User: What is the target?

Model: It is a DUF4430 domain-containing protein from Entelegynae, a group of spiders, or possibly one domain of that protein.

User: The binder is a nanobody of 113 residues.

Target sequence: MRVQYSLNIGDEKDIVHTIFLRVPGNITVFEVMQLAQDADAKYKFQGKKMREQLLIYDIAGITNDFEDGKFWLLYVGKDAESMRYTNESPDKIALQDGTHIVMWYKKAHI

Starting nanobody: EVQLVESGGGVVQPGGSLRLSCVASRINFNILLMAWYRQTPGNQRDWLATIDFFGSTKYADSVKGRFTVSRDNAKNTVYLQMNSLRPEDTALYYCRDTVGDYWGQGTLVTVSS

Backbone model:
Amino acid sequence: MRVQYSLNIGDEKDIVHTIFLRVPGNITVFEVMQLAQDADAKYKFQGKKMREQLLIYDIAGITNDFEDGKFWLLYVGKDAESMRYTNESPDKIALQDGTHIVMWYKKAHI
Amino acid sequence: EVQLVESGGGVVQPGGSLRLSCVASRINFNILLMAWYRQTPGNQRDWLATIDFFGSTKYADSVKGRFTVSRDNAKNTVYLQMNSLRPEDTALYYCRDTVGDYWGQGTLVTVSS
């Protein structure tokens, strides 16, 4: 199964990193994130599990910032036009062949 | 898709208190960034308070010290405790998933002598 995983940093995508992975079937977004960080330290992340739900709060040393209202947000889709924000736990999102995963560090209005 | 339902609005005298509830359905509530807003007729929605995934809070100056936002992740609920209510607090109160931009339908609070 082929997946694309990108880090978008900044509201205007000031920095974009992309990794292409060939992964086993029946894996989740979280497992792709684990494979990516094992392949390239740029994708290193930190998460916290809260009552069966997983929050990713740091990627590449960039941490969620409540004071500035900047957060790592998860988008999933098959292409650029189909990308949709999701607040589902990454360990519960199943993937299809050709899925695009984006973690986007951007301003969420608080 | 998130569905948000506010409740607890009503009529109260100045100086009184109300507790609003916002129940989130269908979703991973523990990772939601939740906020309260209010709106009077003909005006924009005003931000009041925000609570993050870990329970950290922020308040608008107009309500700081009188309103308290809290969350109960076991009940998928966010609360707004409103104390020392004033006639100018009369409004339609909304909860919001700030990232997904989902809003509830609102609950009416009337502060009247």

Where is the site?

Model: It spans target strand residues such as L55, F71 and L73, loop residues such as F66, N87 and I110, and helical P90 and K92. Numbering runs sequentially along each chain, without an antibody scheme. Every structure and binding effect here is computed rather than measured.

User: Each variant swaps nanobody residues in the working design, the best so far. True or false: N to K at position 30, in CDR1, barely changes predicted binding.

Model: False; predicted binding deteriorates. Neither version settles into a reliable pose, so contacts cannot explain it.

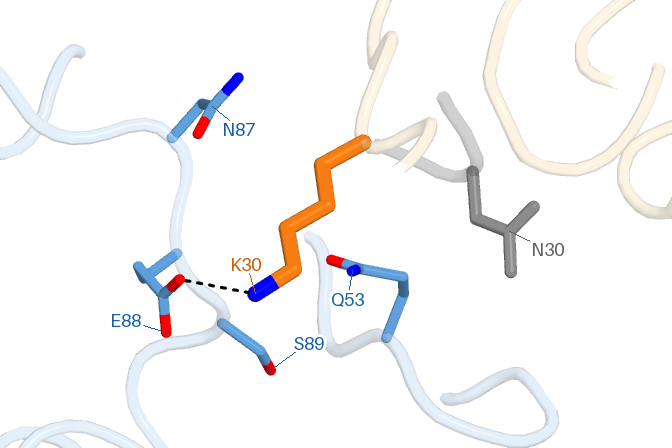
N to K at position 30 near target Q53, N87, E88 and S89, with the old binder laid onto the new pose, the old side chain gray, the new orange and target residues blue. The close-ups each come from a single predicted structure, whose polar contacts are dashed; a bond that most other predictions lack is treated as absent in the text.

User: Can T to S at position 50, in CDR2, out-bind the working design?

Model: No, the prediction is a tie. Serine lacks threonine's methyl group, but the placement is uncertain either way.

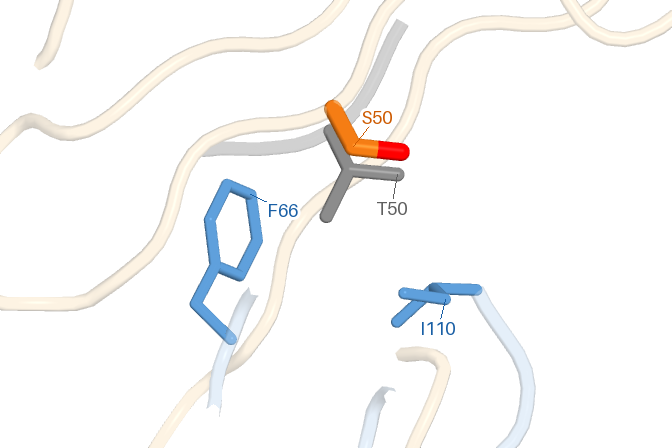
T to S at position 50, with target F66 and I110.

User: Does F to W at position 54, in CDR2, make a better binder?

Model: No, a worse one in the model. The larger ring still yields no dependable pose, leaving the cause unclear.

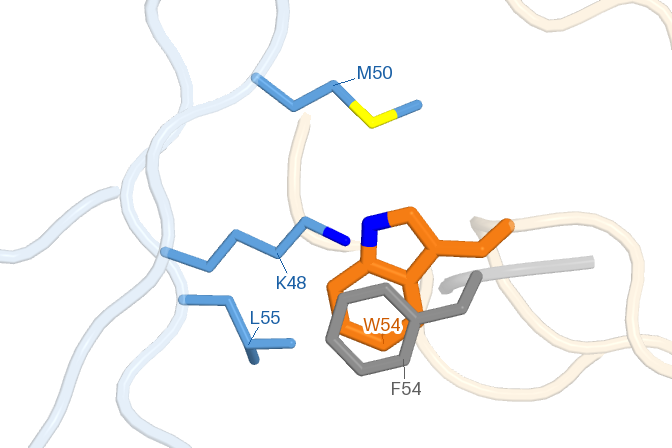
F to W at position 54, with target K48, M50 and L55.

User: If a variant with F to S at position 29, in CDR1, and S to A at position 56, in CDR2, were built, would it beat the working design?

Model: Most likely, yes; predicted binding is far better. A well-defined pose appears, with the S29 backbone hydrogen-bonded to target Q53 and A56 resting against target F66. Neither swap can be credited alone, and both enter the working design.

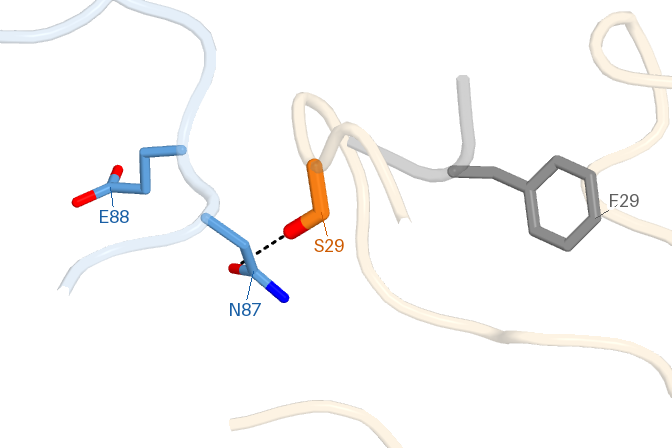
F to S at position 29 near target N87 and E88, with the old binder laid onto the new pose.

User: True or false: T to R at position 98, in CDR3, has little effect.

Model: False; modelled binding weakens. Threonine fits against target H109 and I110 and hydrogen-bonds to the H109 backbone. Arginine touches I110 and bonds to H109 backbone to backbone. Binder R96 and D101 gain contacts, but T50 leaves target I110 and K58 loses its bond to target F66. The long side chain may unsettle the fit.

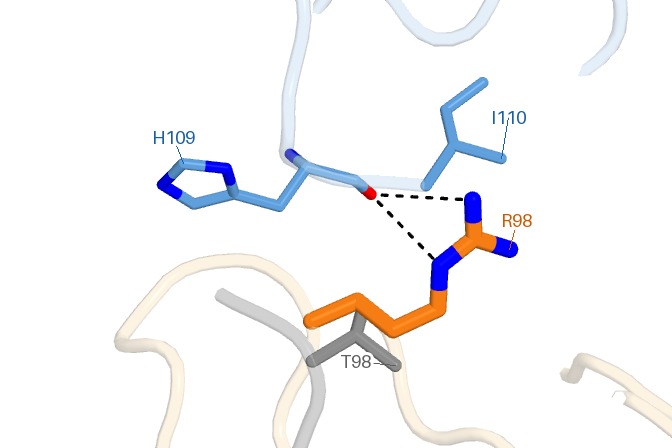
T to R at position 98, with target H109 and I110.

User: Can A to F at position 56 outdo the working design?

Model: No, they tie in the prediction. Both residues lie against target F66. Binder N73 gains a backbone bond to target Q53 while K58 loses its bond to F66, so the ring seems to bring no net benefit. A56 stays.

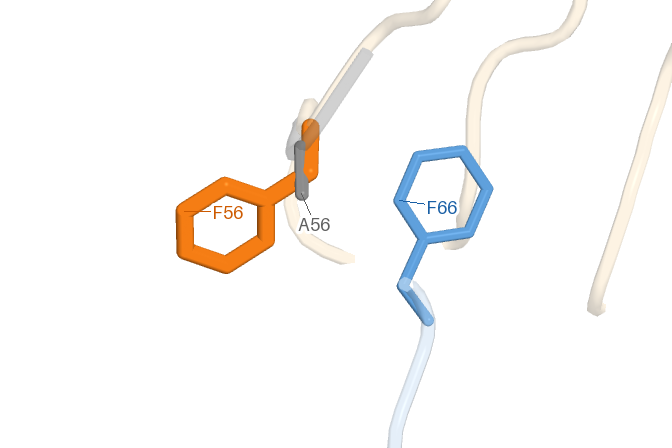
A to F at position 56, with target F66.

User: Does G to P at position 100, in CDR3, improve the binder?

Model: No, it is predicted to be worse. Glycine only grazes target Y85, while proline sits against it. Binder N30 and V99 gain contacts with target N87 and A108, but N76 loses a hydrogen bond to target Q53. Proline may restrict the loop, though the contacts leave this unresolved.

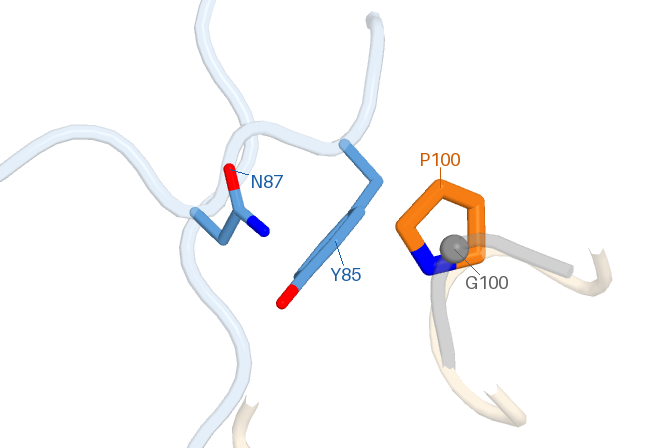
G to P at position 100, with target Y85 and N87.

User: Suppose K to F at position 58, in CDR2, were built. Would it come out ahead?

Model: Probably not; it is expected to fall far short. Lysine lies along target F66 and hydrogen-bonds to the backbone of F66 and E67. With phenylalanine the pose becomes unreliable, plausibly because a ring cannot donate those bonds.

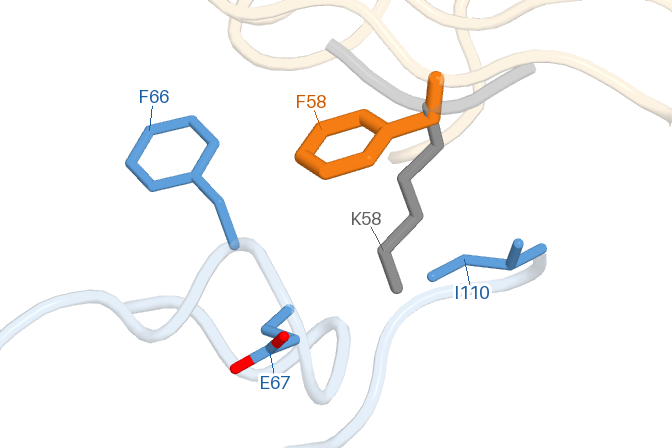
K to F at position 58, with target F66, E67 and I110.

User: True or false: T to M at position 57, in CDR2, changes binding very little.

Model: True, as predicted. Both residues merely brush target F66, suggesting a peripheral position. T57 stays.

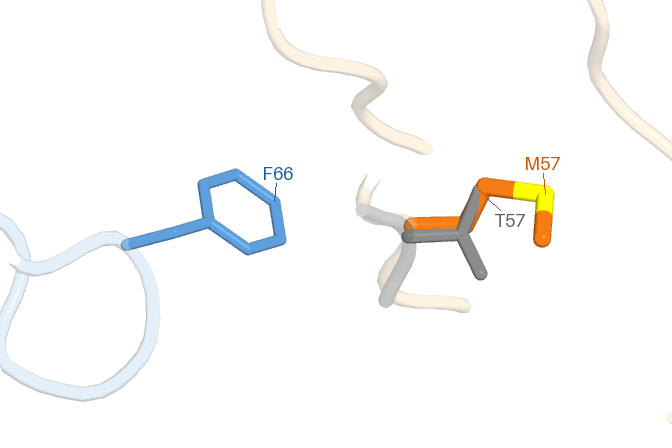
T to M at position 57, with target F66.

User: Can L to Q at position 32, in CDR1, together with F to Y at position 54, out-bind the working design?

Model: No, predicted binding falls far short. L32 nestles against target L55 and F71, and F54 against target K48, L55 and Y57. After the swaps, no clear pose remains. Both add polar groups to largely hydrophobic contacts, a likely cost, though either could be responsible.

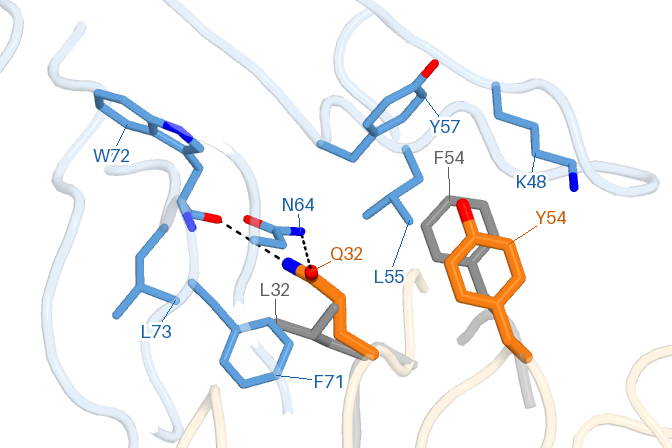
L to Q at position 32 and F to Y at position 54, with target residues including L55, Y57 and F71.

User: Does L to V at position 33, in CDR1, plus T to I at position 50, make a better binder?

Model: No, a worse one by prediction. L33 reaches target F66, F71 and I110, but valine reaches only F71. I50 keeps threonine's contacts with F66 and I110, while binder T98 loses I110. Valine's shorter reach is a plausible cause, but the swaps are not tested separately.

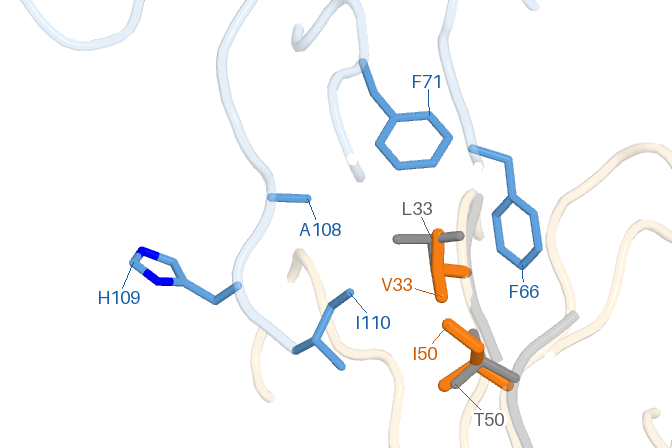
L to V at position 33 and T to I at position 50, with target residues including F66, F71 and I110.

User: Would I to L at position 51, in CDR2, beat the working design if built?

Model: Probably not; modelled binding is far worse. Neither residue makes lasting contact with the target, yet binder T50 and T98 lose target I110, and K58 loses its bond to target F66. Isoleucine may brace the loop from within.

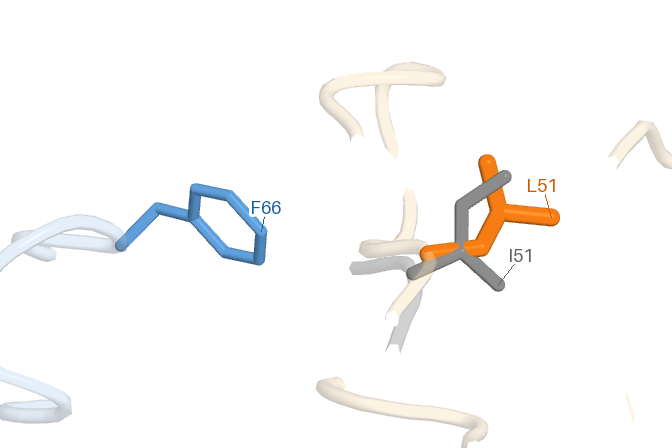
I to L at position 51, with target F66.

User: True or false: V to T at position 99, in CDR3, makes little difference.

Model: False; predicted binding declines. Valine presses against target L73 and Y85. Threonine keeps L73 but trades the Y85 packing for a hydrogen bond, and binder T50 loses target I110. This patch appears to prefer a methyl to a hydroxyl.

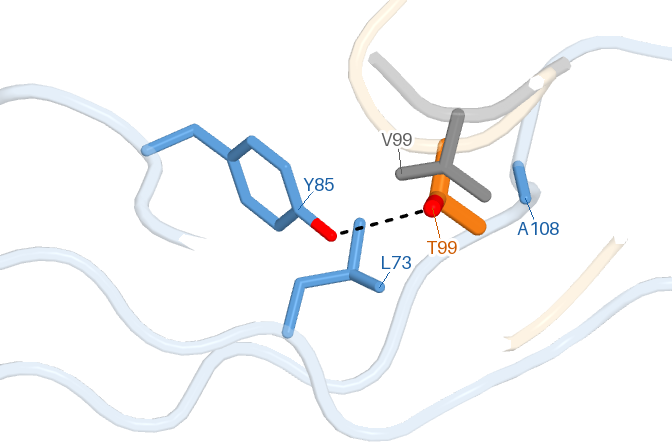
V to T at position 99, with target L73, Y85 and A108.

User: Can S to Y at position 29 out-bind the working design?

Model: Yes, the model says it can. Tyrosine keeps the backbone bond to target Q53 and adds contact with target N87 and E88. Binder I27 now engages target E52 and Q53, and N28 bonds to target S89. The starting design has phenylalanine here, so a ring alone may not suffice; the hydroxyl or the presence of A56 could matter. Y29 joins the working design.

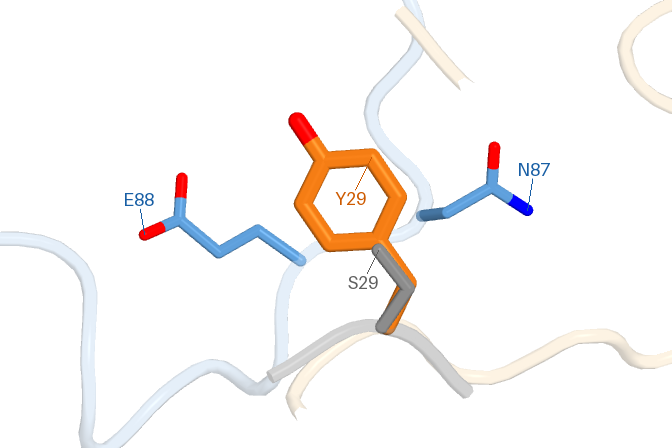
S to Y at position 29, with target N87 and E88.

User: Does N to S at position 30 make a better binder?

Model: No, a far worse one in the prediction. Asparagine hydrogen-bonds to the target L54 backbone, touches target L55, and bonds twice to target N87 through its own backbone. Serine retains just one backbone bond to N87, and binder N28, L33 and N73 lose contacts too. Since lysine also fares worse, the amide's particular length and bonding seem important.

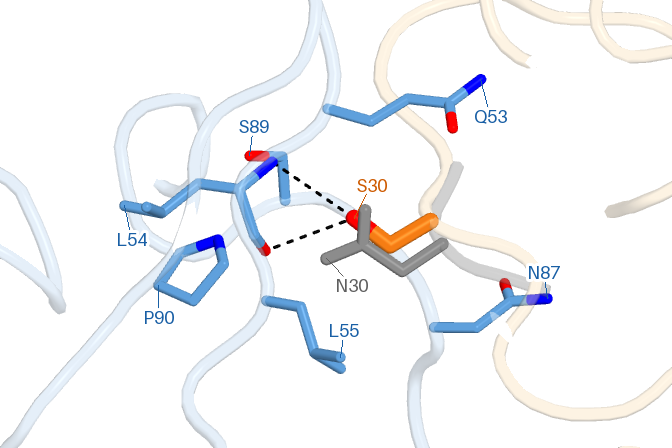
N to S at position 30, with target residues including L54, L55 and N87.

User: Assuming L to I at position 32 were built, would it beat the working design?

Model: Most likely, yes; predicted binding improves. In the current pose leucine touches only target L55, while isoleucine also reaches F71. Binder R26 gains a salt bridge to target E88, although Y29 gives up target Q53 and E88, and F54 loses L55. Isoleucine's branching may suit this hydrophobic patch better. I32 is carried forward.

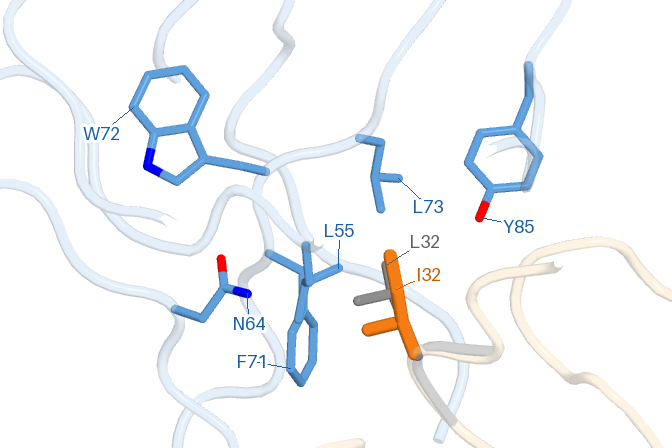
L to I at position 32, with target residues including L55 and F71.

User: True or false: I to P at position 31, in CDR1, hardly alters binding.

Model: True, according to the model. Isoleucine has no persistent target contact, and proline just skims target N87. Binder Y29, N30 and F54 gain contacts while R26, I27 and N28 lose some, apparently an even exchange. I31 stays.

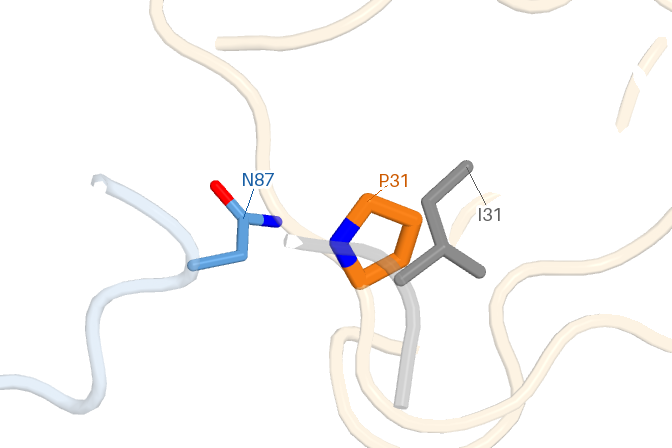
I to P at position 31, with target N87.

User: Which design is best overall?

Model: The one with F to Y at position 29, L to I at position 32 and S to A at position 56. It has a confidently modelled interface and is predicted to bind far better than the start.

Final nanobody: EVQLVESGGGVVQPGGSLRLSCVASRINYNIILMAWYRQTPGNQRDWLATIDFFGATKYADSVKGRFTVSRDNAKNTVYLQMNSLRPEDTALYYCRDTVGDYWGQGTLVTVSS

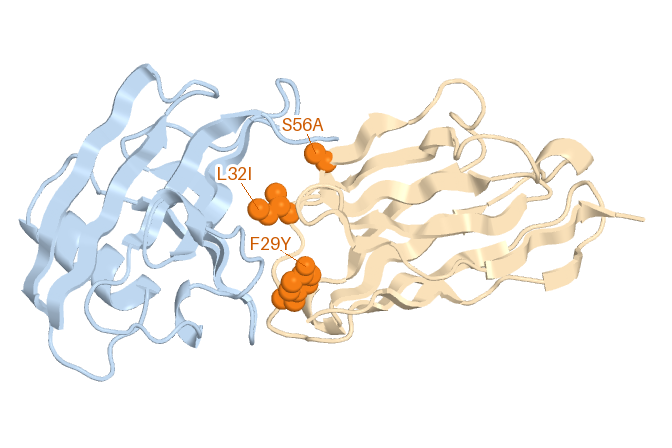
The final complex, with the target pale blue, the binder pale orange and the side chains that differ from the start as orange spheres.

User: What does this target want from a binder?

Model: The predictions favor well-fitted hydrophobic side chains: binder I32 against target L55 and F71, L33 against F66, F71 and I110, F54 against K48 and Y57, and V99 against L73 and Y85.

Around these, they favor specific polar partners: binder N30 for target L54 and N87, Y29 for N87, K58 for the F66 and E67 backbone, and compact T98 for H109. Binder I51 seems to provide internal support, while positions 31, 56 and 57 tolerate the alternatives tried.

They disfavor replacing N30, K58 or I51, and argue against tryptophan at 54, arginine at 98, threonine at 99 and proline at 100. Paired swaps also caution against adding polarity at 32 and 54, or combining valine at 33 with isoleucine at 50.